# Mutating a nanobody against IscX

The target is the FeS assembly protein IscX: MNHFEPPIKWSDHEDIAMALYEKFGDDFSEAKIYRIRFTELLEWVLSLPNFEGTREQSTEGHLEQIQAKWVYEWRDNQ

The starting binder is a 123-residue nanobody: EVQLLESGGGEVQPGGSLRLSCAASGFTFSDEPMSWYRQAPGKQREWVSTISKSGNTVYAESVKGRFTISRDNAKNTLYLQMSSLRAEDTAVYYCAKITDYDEGLSEEDWYYWGQGTLVTVKP

Modelled complex:
């Protein structure tokens, strides 16, 4: 990861999903992604190295979009 | 059949350290992400940490920098190294594996759980 990229924010659902897929790969299939509780997924997003959002800025809508985009990312790499 | 057996709990003073282990059997351990959860008296079970099959880790904010999750795939064993322990870390700690099937209808059936190991940090 030597490219300079802008920080990832809560609205960047596709970038967040790509980062989660890069971190977890095939560990989480579609069914498993949807079983991650929002309270866990929140912490996983906050732990991403290029992520600059805060816990207080999270919403269920952001987390729902992130799961959906993560499922698409997983599907695209099968 | 999936079996998870936690060990290593005990009593410690604040600031102390413990290493928890989880012996896993009944599945291909090296193919699975694994997690630690904990449950304090009177509270809901809360997520502590997850490790991917390749060793990538995530931590709850409350434990980041103090706990280290790791795995030994040759020994089918999951570990949690806990340091700088605080009274609020007192809980039963559980090893968890997410299920592969849609057999369960409730969230508690989404995971296989061990029996737990008690960690008590004295006040």
């Amino acid at each position: 990861m030597n490219h300079f990229e802008p920080p990832i924010k809560w609205s960047d659902h596709e970038d967040i999903a790509m980062a989660l897929y890069e971190k977890f790969g095939d560990d989480f299939s579609e069914a498993k992604i949807y079983r991650i509780r929002f309270t866990e997924l929140l912490e996983w997003v906050l732990s991403l190295p290029n992520f600059e959002g805060t816990r207080e800025q999270s919403t269920e809508g952001h987390l729902e979009q992130i799961q959906a985009k993560w499922v698409y990312e997983w599907r695209d790499n099968q | 059949e999936v079996q998870l057996l936690e060990s290593g709990g005990g009593e410690v003073q604040p600031g102390g350290s413990l290493r928890l282990s989880c012996a896993a059997s009944g599945f291909t351990f090296s193919d699975e992400p694994m997690s630690w959860y904990r449950q304090a008296p009177g509270k809901q079970r809360e997520w502590v940490s997850t490790i991917s099959k390749s060793g990538n880790t995530v931590y709850a904010e409350s434990v980041k920098g103090r706990f280290t999750i790791s795995r030994d795939n040759a020994k089918n064993t999951l570990y949690l190294q806990m340091s700088s322990l605080r009274a609020e870390d007192t809980a039963v700690y559980y090893c968890a594996k997410i299920t592969d099937y849609d057999e369960g209808l409730s969230e508690e059936d989404w995971y296989y759980w061990g029996q737990g190991t008690l960690v008590t940090v004295k006040p």

The site spans helices and loops of IscX. It offers aromatic side chains (F24, F28, W44), basic ones (K23, K32, R35, R37) and acidic ones (D27, E40, E43). The nanobody's CDR3 faces target K32, R35 and R37, while CDR2 covers K23, F24, D27 and W44. CDR1 reaches target D27, F28 and K32, and the framework meets E40, E43 and W44.

Every structure and outcome here is a computed prediction, with nothing measured at the bench. Numbering runs sequentially along each chain and follows no antibody scheme. Each mutant is made from and compared with the current lead, initially the starting nanobody.

## Y101S

In CDR3, Y101 hydrogen-bonds through its backbone to target R35. With serine here, the modelled interface is about as good as before. The backbone bond survives, as it needs no ring, although binder T99 loses a hydrogen bond to the same arginine. The mutation is not kept.

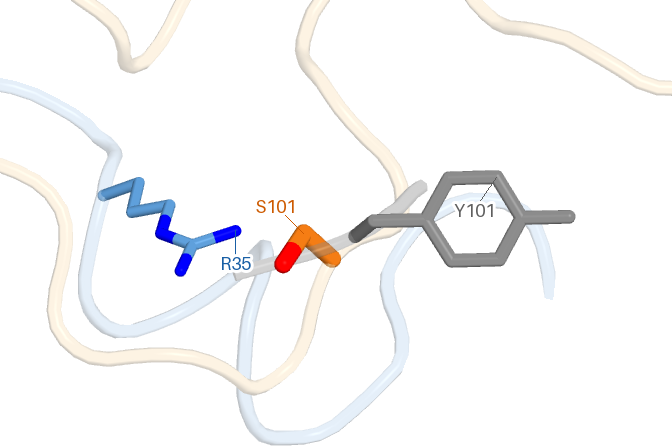
Y101S beside target R35, with the old side chain gray, the new one orange and the target blue. In every panel, a dashed line is a polar contact in that particular model; the discussion ignores those that don't recur across predictions.

## I98L and W110Y

Both CDR3 residues rest against target R35, and I98 also touches target K32. Together the mutations leave predicted affinity essentially unchanged, so the lead stays. L98 now contacts target F28 and K32, while Y110 still lies against the arginine, suggesting that a smaller aromatic ring can serve there.

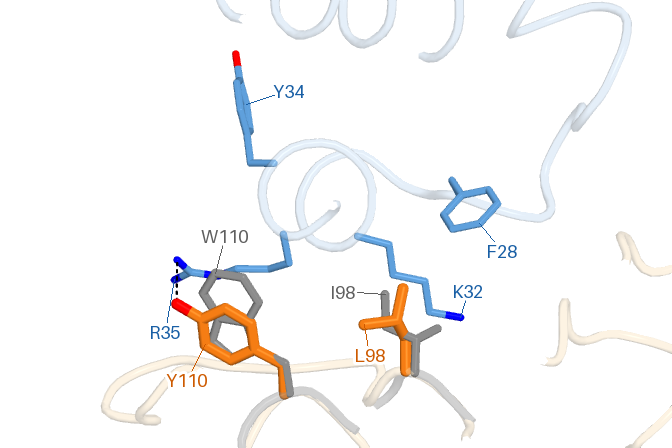
I98L and W110Y with target F28, K32, Y34 and R35.

## Y101I

Y101, with its backbone bond to target R35, now becomes a branched aliphatic residue. The modelled interface neither improves nor deteriorates, and tyrosine stays. Isoleucine makes the same bond, so the main chain seems to be what matters at this position.

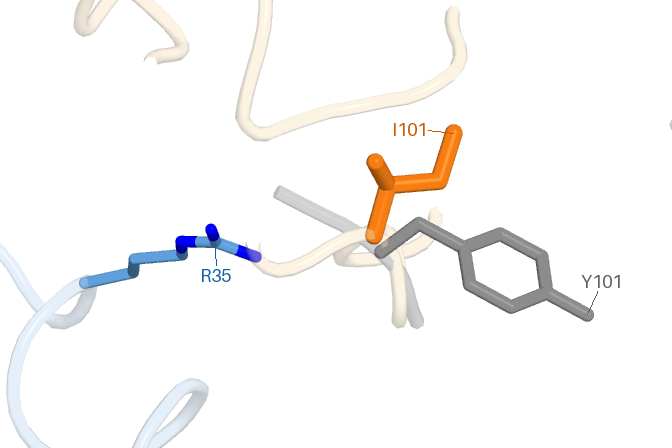
Y101I next to target R35.

## V58I and D100L

V58 in CDR2 sits against target K23, F24 and W44, and D100 in CDR3 forms a salt bridge with target K32. This pair is expected to reduce affinity and is dropped. The mutant has no reliably predicted binding mode. Losing the charge pair or crowding the aromatic patch could be responsible, but the two effects cannot be separated.

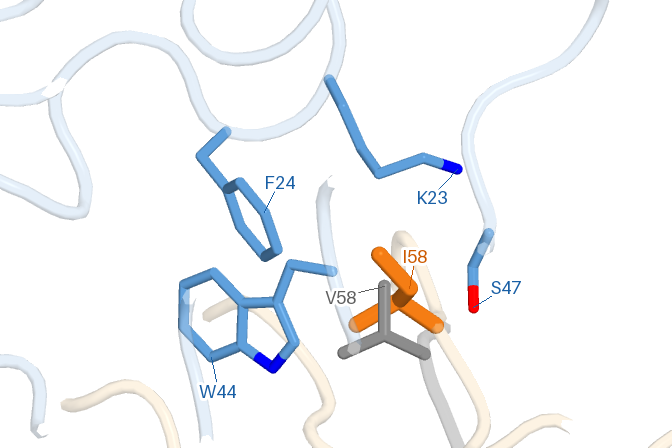
V58I among target K23, F24, W44 and S47.

## N56K

N56 in CDR2 touches target K23 and hydrogen-bonds to its backbone. With lysine, the modelled interface improves, and this mutant becomes the current lead.

K56 keeps both interactions and also reaches target F24. Nearby, binder S52 gains a hydrogen bond to target D27 as binder K53 loses its backbone bond to that residue. Lysine's long aliphatic stem probably suits the phenylalanine, and its charge may complement the aspartate.

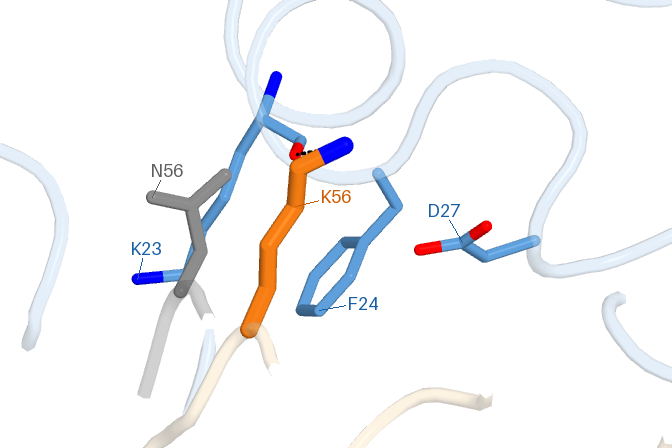
N56K with target K23, F24 and D27.

## K53E

This mutation reverses the charge of a CDR2 residue lying against target D27. Predicted affinity hardly moves, and lysine is retained. E53 forms a salt bridge with target K32, but it sits close to the negative D27, and binder E32 loses its own bridge to K32. The gains and losses plausibly cancel.

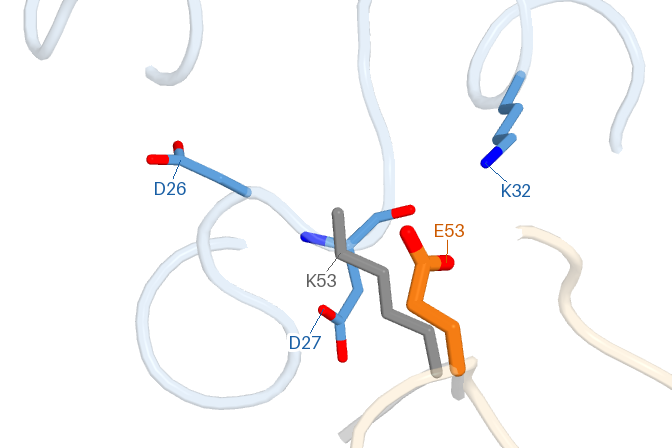
K53E with target D26, D27 and K32.

## D102S

In the current lead, D102 of CDR3 only grazes target R35. Serine makes no appreciable difference to the modelled interface and is not adopted. Its contact is just as marginal, which suggests that the salt bridge D102 makes in the starting model is dispensable.

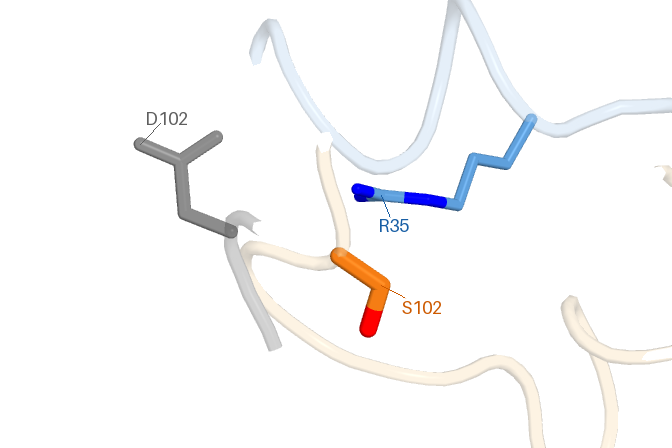
D102S near target R35.

## S35R

Binder S35, in CDR1, has no persistent contact with IscX. Arginine here is expected to enhance affinity, and it joins N56K in the current lead.

The new side chain lies along target E40 and forms a salt bridge with it. Two hydrogen bonds disappear, from binder Y111 to E40 and from binder K56 to the target K23 backbone. Reaching an acid that serine is too short to engage apparently outweighs both.

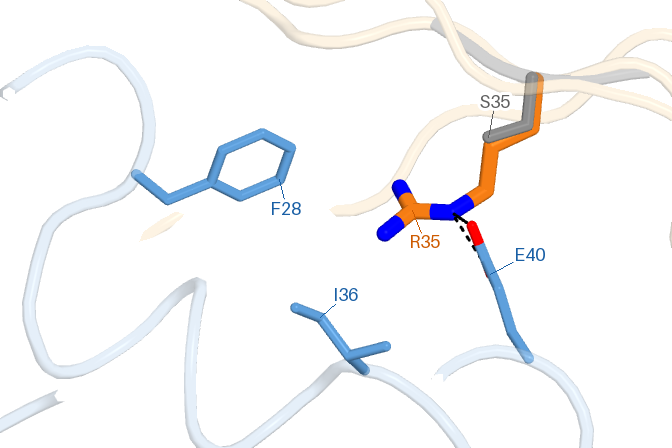
Binder S35R with target F28, I36 and E40.

## L105V

L105 belongs to CDR3 but makes no lasting contact with the target. Shortening it to valine leaves the modelled interface much as it was, and the lead is unchanged. Valine does not engage IscX either.

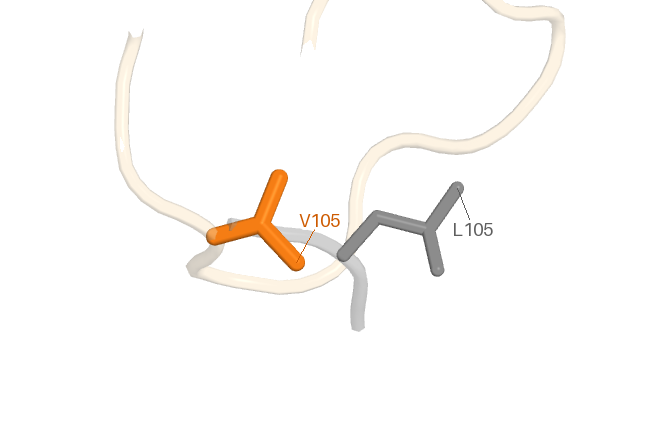
L105V, with no target residue near enough to draw.

## E107F

E107 in CDR3 only brushes target R37 in the current lead. Phenylalanine is expected to reduce affinity sharply and is discarded. The mutant cannot be placed on IscX with confidence, which so slight a contact does not explain. The acid may help electrostatically near this basic patch, or an exposed ring may disturb the loop.

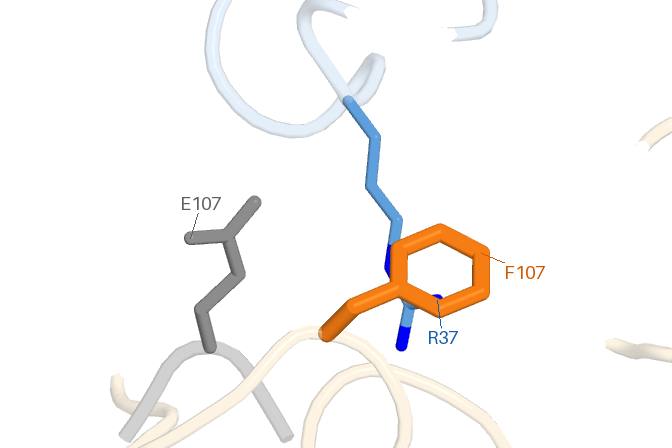
E107F laid onto the earlier design's pose, beside target R37.

## W110L

The indole of binder W110 lies against target R35. On replacement with leucine, the modelled interface deteriorates severely, so tryptophan stays. No dependable bound arrangement emerges. Since tyrosine is tolerated here alongside I98L, the likely requirement is a flat aromatic face for the arginine, which leucine cannot supply.

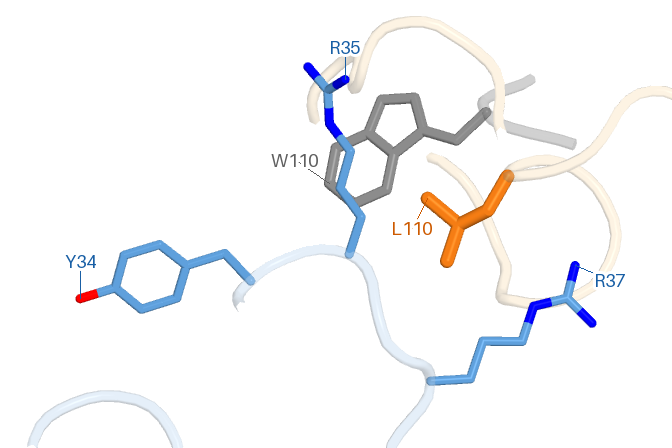
W110L superposed on the earlier design's pose, with target Y34, R35 and R37.

## E108D

E108, another CDR3 acid, makes only glancing contact with target R37. Aspartate is neutral for predicted affinity and is not carried forward. The shorter side chain keeps the charge but has no steady partner, so that contact probably contributes little.

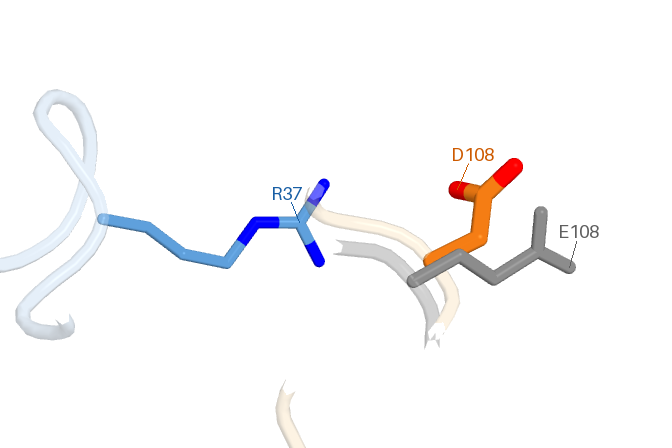
E108D and target R37.

## R35D and K56N

Binder R35 pairs with target E40, while binder K56 touches target K23 and F24 and, in this lead, forms a salt bridge with D27. A large loss of affinity is predicted for the double mutant, and the lead stands.

There is no trustworthy pose to inspect. Both positive charges are gone, and aspartate would face the like-charged E40. That repulsion is a reasonable suspect, given that the starting design docks with N56, but neither mutation is tested alone here.

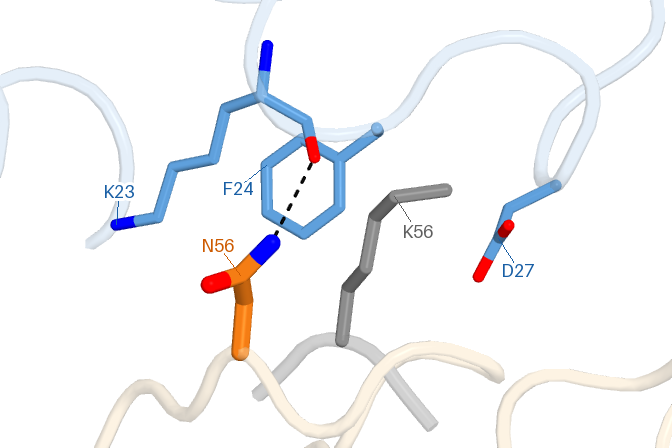
K56N with target K23, F24 and D27.

## E32D and Y101S

Binder E32 in CDR1 forms a salt bridge with target K32, and Y101 by now has only a faint contact with target R35. The modelled interface improves, and both mutations enter the current lead.

D32 preserves the bridge, and S101 makes a backbone hydrogen bond to the arginine. Binder S52 gains contact with target F28, binder I98 reaches target I36, and binder Y111 bonds to the backbone of target R37, while binder P33 leaves K32. Smaller side chains may let the loops settle differently. Y101S alone is neutral in the starting design, but that is a different background, so the gain belongs to the pair.

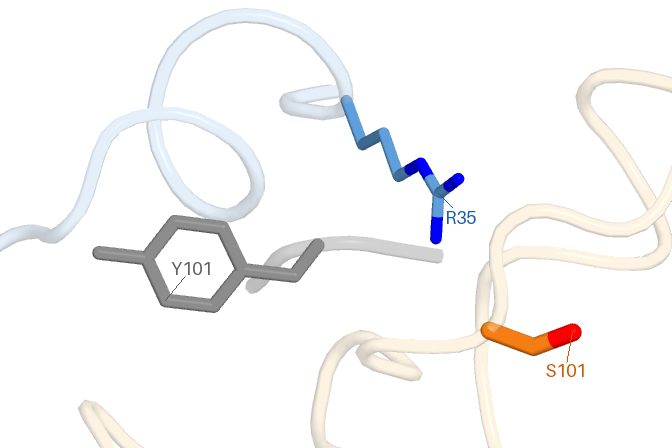
Y101S beside target R35, with the old binder laid onto the new pose.

## L105V with D32 and S101 in place

Binder L105 still has no steady partner on IscX when valine is tried again. This time the mutation is expected to reduce affinity, and leucine remains. V105 also stays clear of the target, but binder S52 loses its contact with target F28. Direct contacts offer no explanation; an effect on CDR3 shape that depends on neighbouring residues could fit both results.

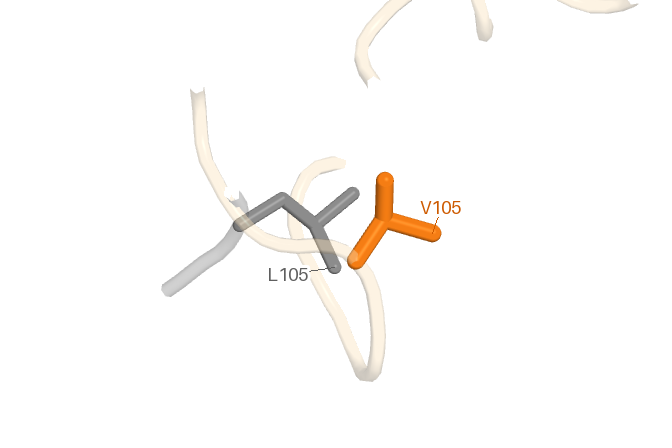
L105V, with the old binder laid onto the new pose and no target residue close enough to show.

## D100G

Binder D100 forms a salt bridge with target K32, and glycine removes its side chain entirely. The modelled interface deteriorates greatly, and the mutant is set aside.

G100 merely skims target R35. The recently gained contacts with target F28, I36 and the R37 backbone all vanish. The aspartate probably anchors CDR3, and glycine's flexibility may add to the damage. The earlier loss with V58I and D100L is consistent with a need for this charge.

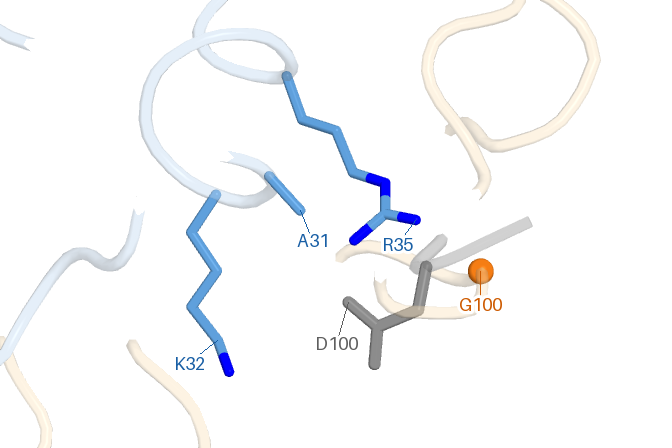
D100G with target A31, K32 and R35.

## T50H

T50 in CDR2 hydrogen-bonds to target E40 and touches target W44. Histidine is expected to reduce affinity substantially, so threonine is kept.

The ring contacts target F24, F28 and W44 but gives up the bond to E40. Binder D32 loses its salt bridge, and binder P33 and R35 lose their packing against target F28 and E40, respectively. Binder E61 gains a bridge to target R55 and a backbone bond to target E43, whose like charge it also approaches. The bulkier residue seems to shift the nanobody off its more useful contacts.

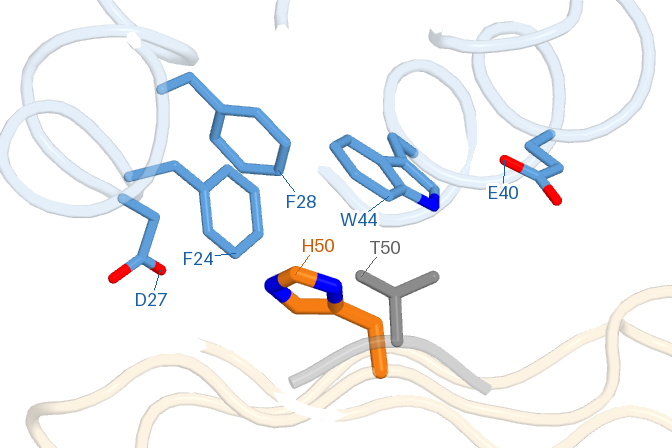
T50H among target F24, D27, F28, E40 and W44.

## What IscX wants from a binder

The best design carries E32D, S35R, N56K and Y101S. Its interface is modelled with confidence and is predicted to be far better than the starting one.

Its sequence is: EVQLLESGGGEVQPGGSLRLSCAASGFTFSDDPMRWYRQAPGKQREWVSTISKSGKTVYAESVKGRFTISRDNAKNTLYLQMSSLRAEDTAVYYCAKITDSDEGLSEEDWYYWGQGTLVTVKP

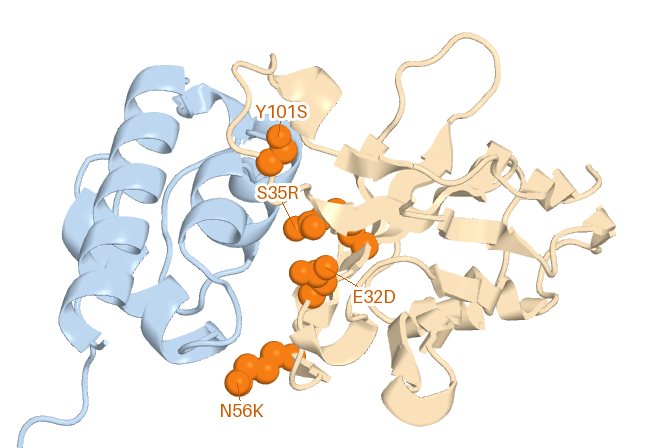
The final complex, with IscX pale blue, the nanobody pale orange and the side chains that differ from the start as orange spheres.

The predictions favor charges matched to each part of the site. Aspartates at binder positions 32 and 100 pair with target K32, arginine at 35 pairs with target E40, and lysine at 56 reaches target D27 while covering F24. Binder Y37, W47, T50 and Y111 add hydrogen bonds to E40, as S52 and S54 do to D27.

Against the target's aromatic patch, the favored design uses compact residues (P33, T50, S52 and V58) beside framework W47. Target R35 appears to want an aromatic ring at binder position 110, supported by packing from I98 and backbone bonds from positions 99 and 101. The side chains at binder positions 53, 101, 102 and 108 tolerate the substitutions tried.

The predictions disfavor removing the acid at binder position 100, giving up the positive charges at 35 and 56 together, histidine at 50 and leucine at 110. They also favor keeping binder E107 and L105, where a mutation can cost predicted affinity despite little or no direct contact with IscX.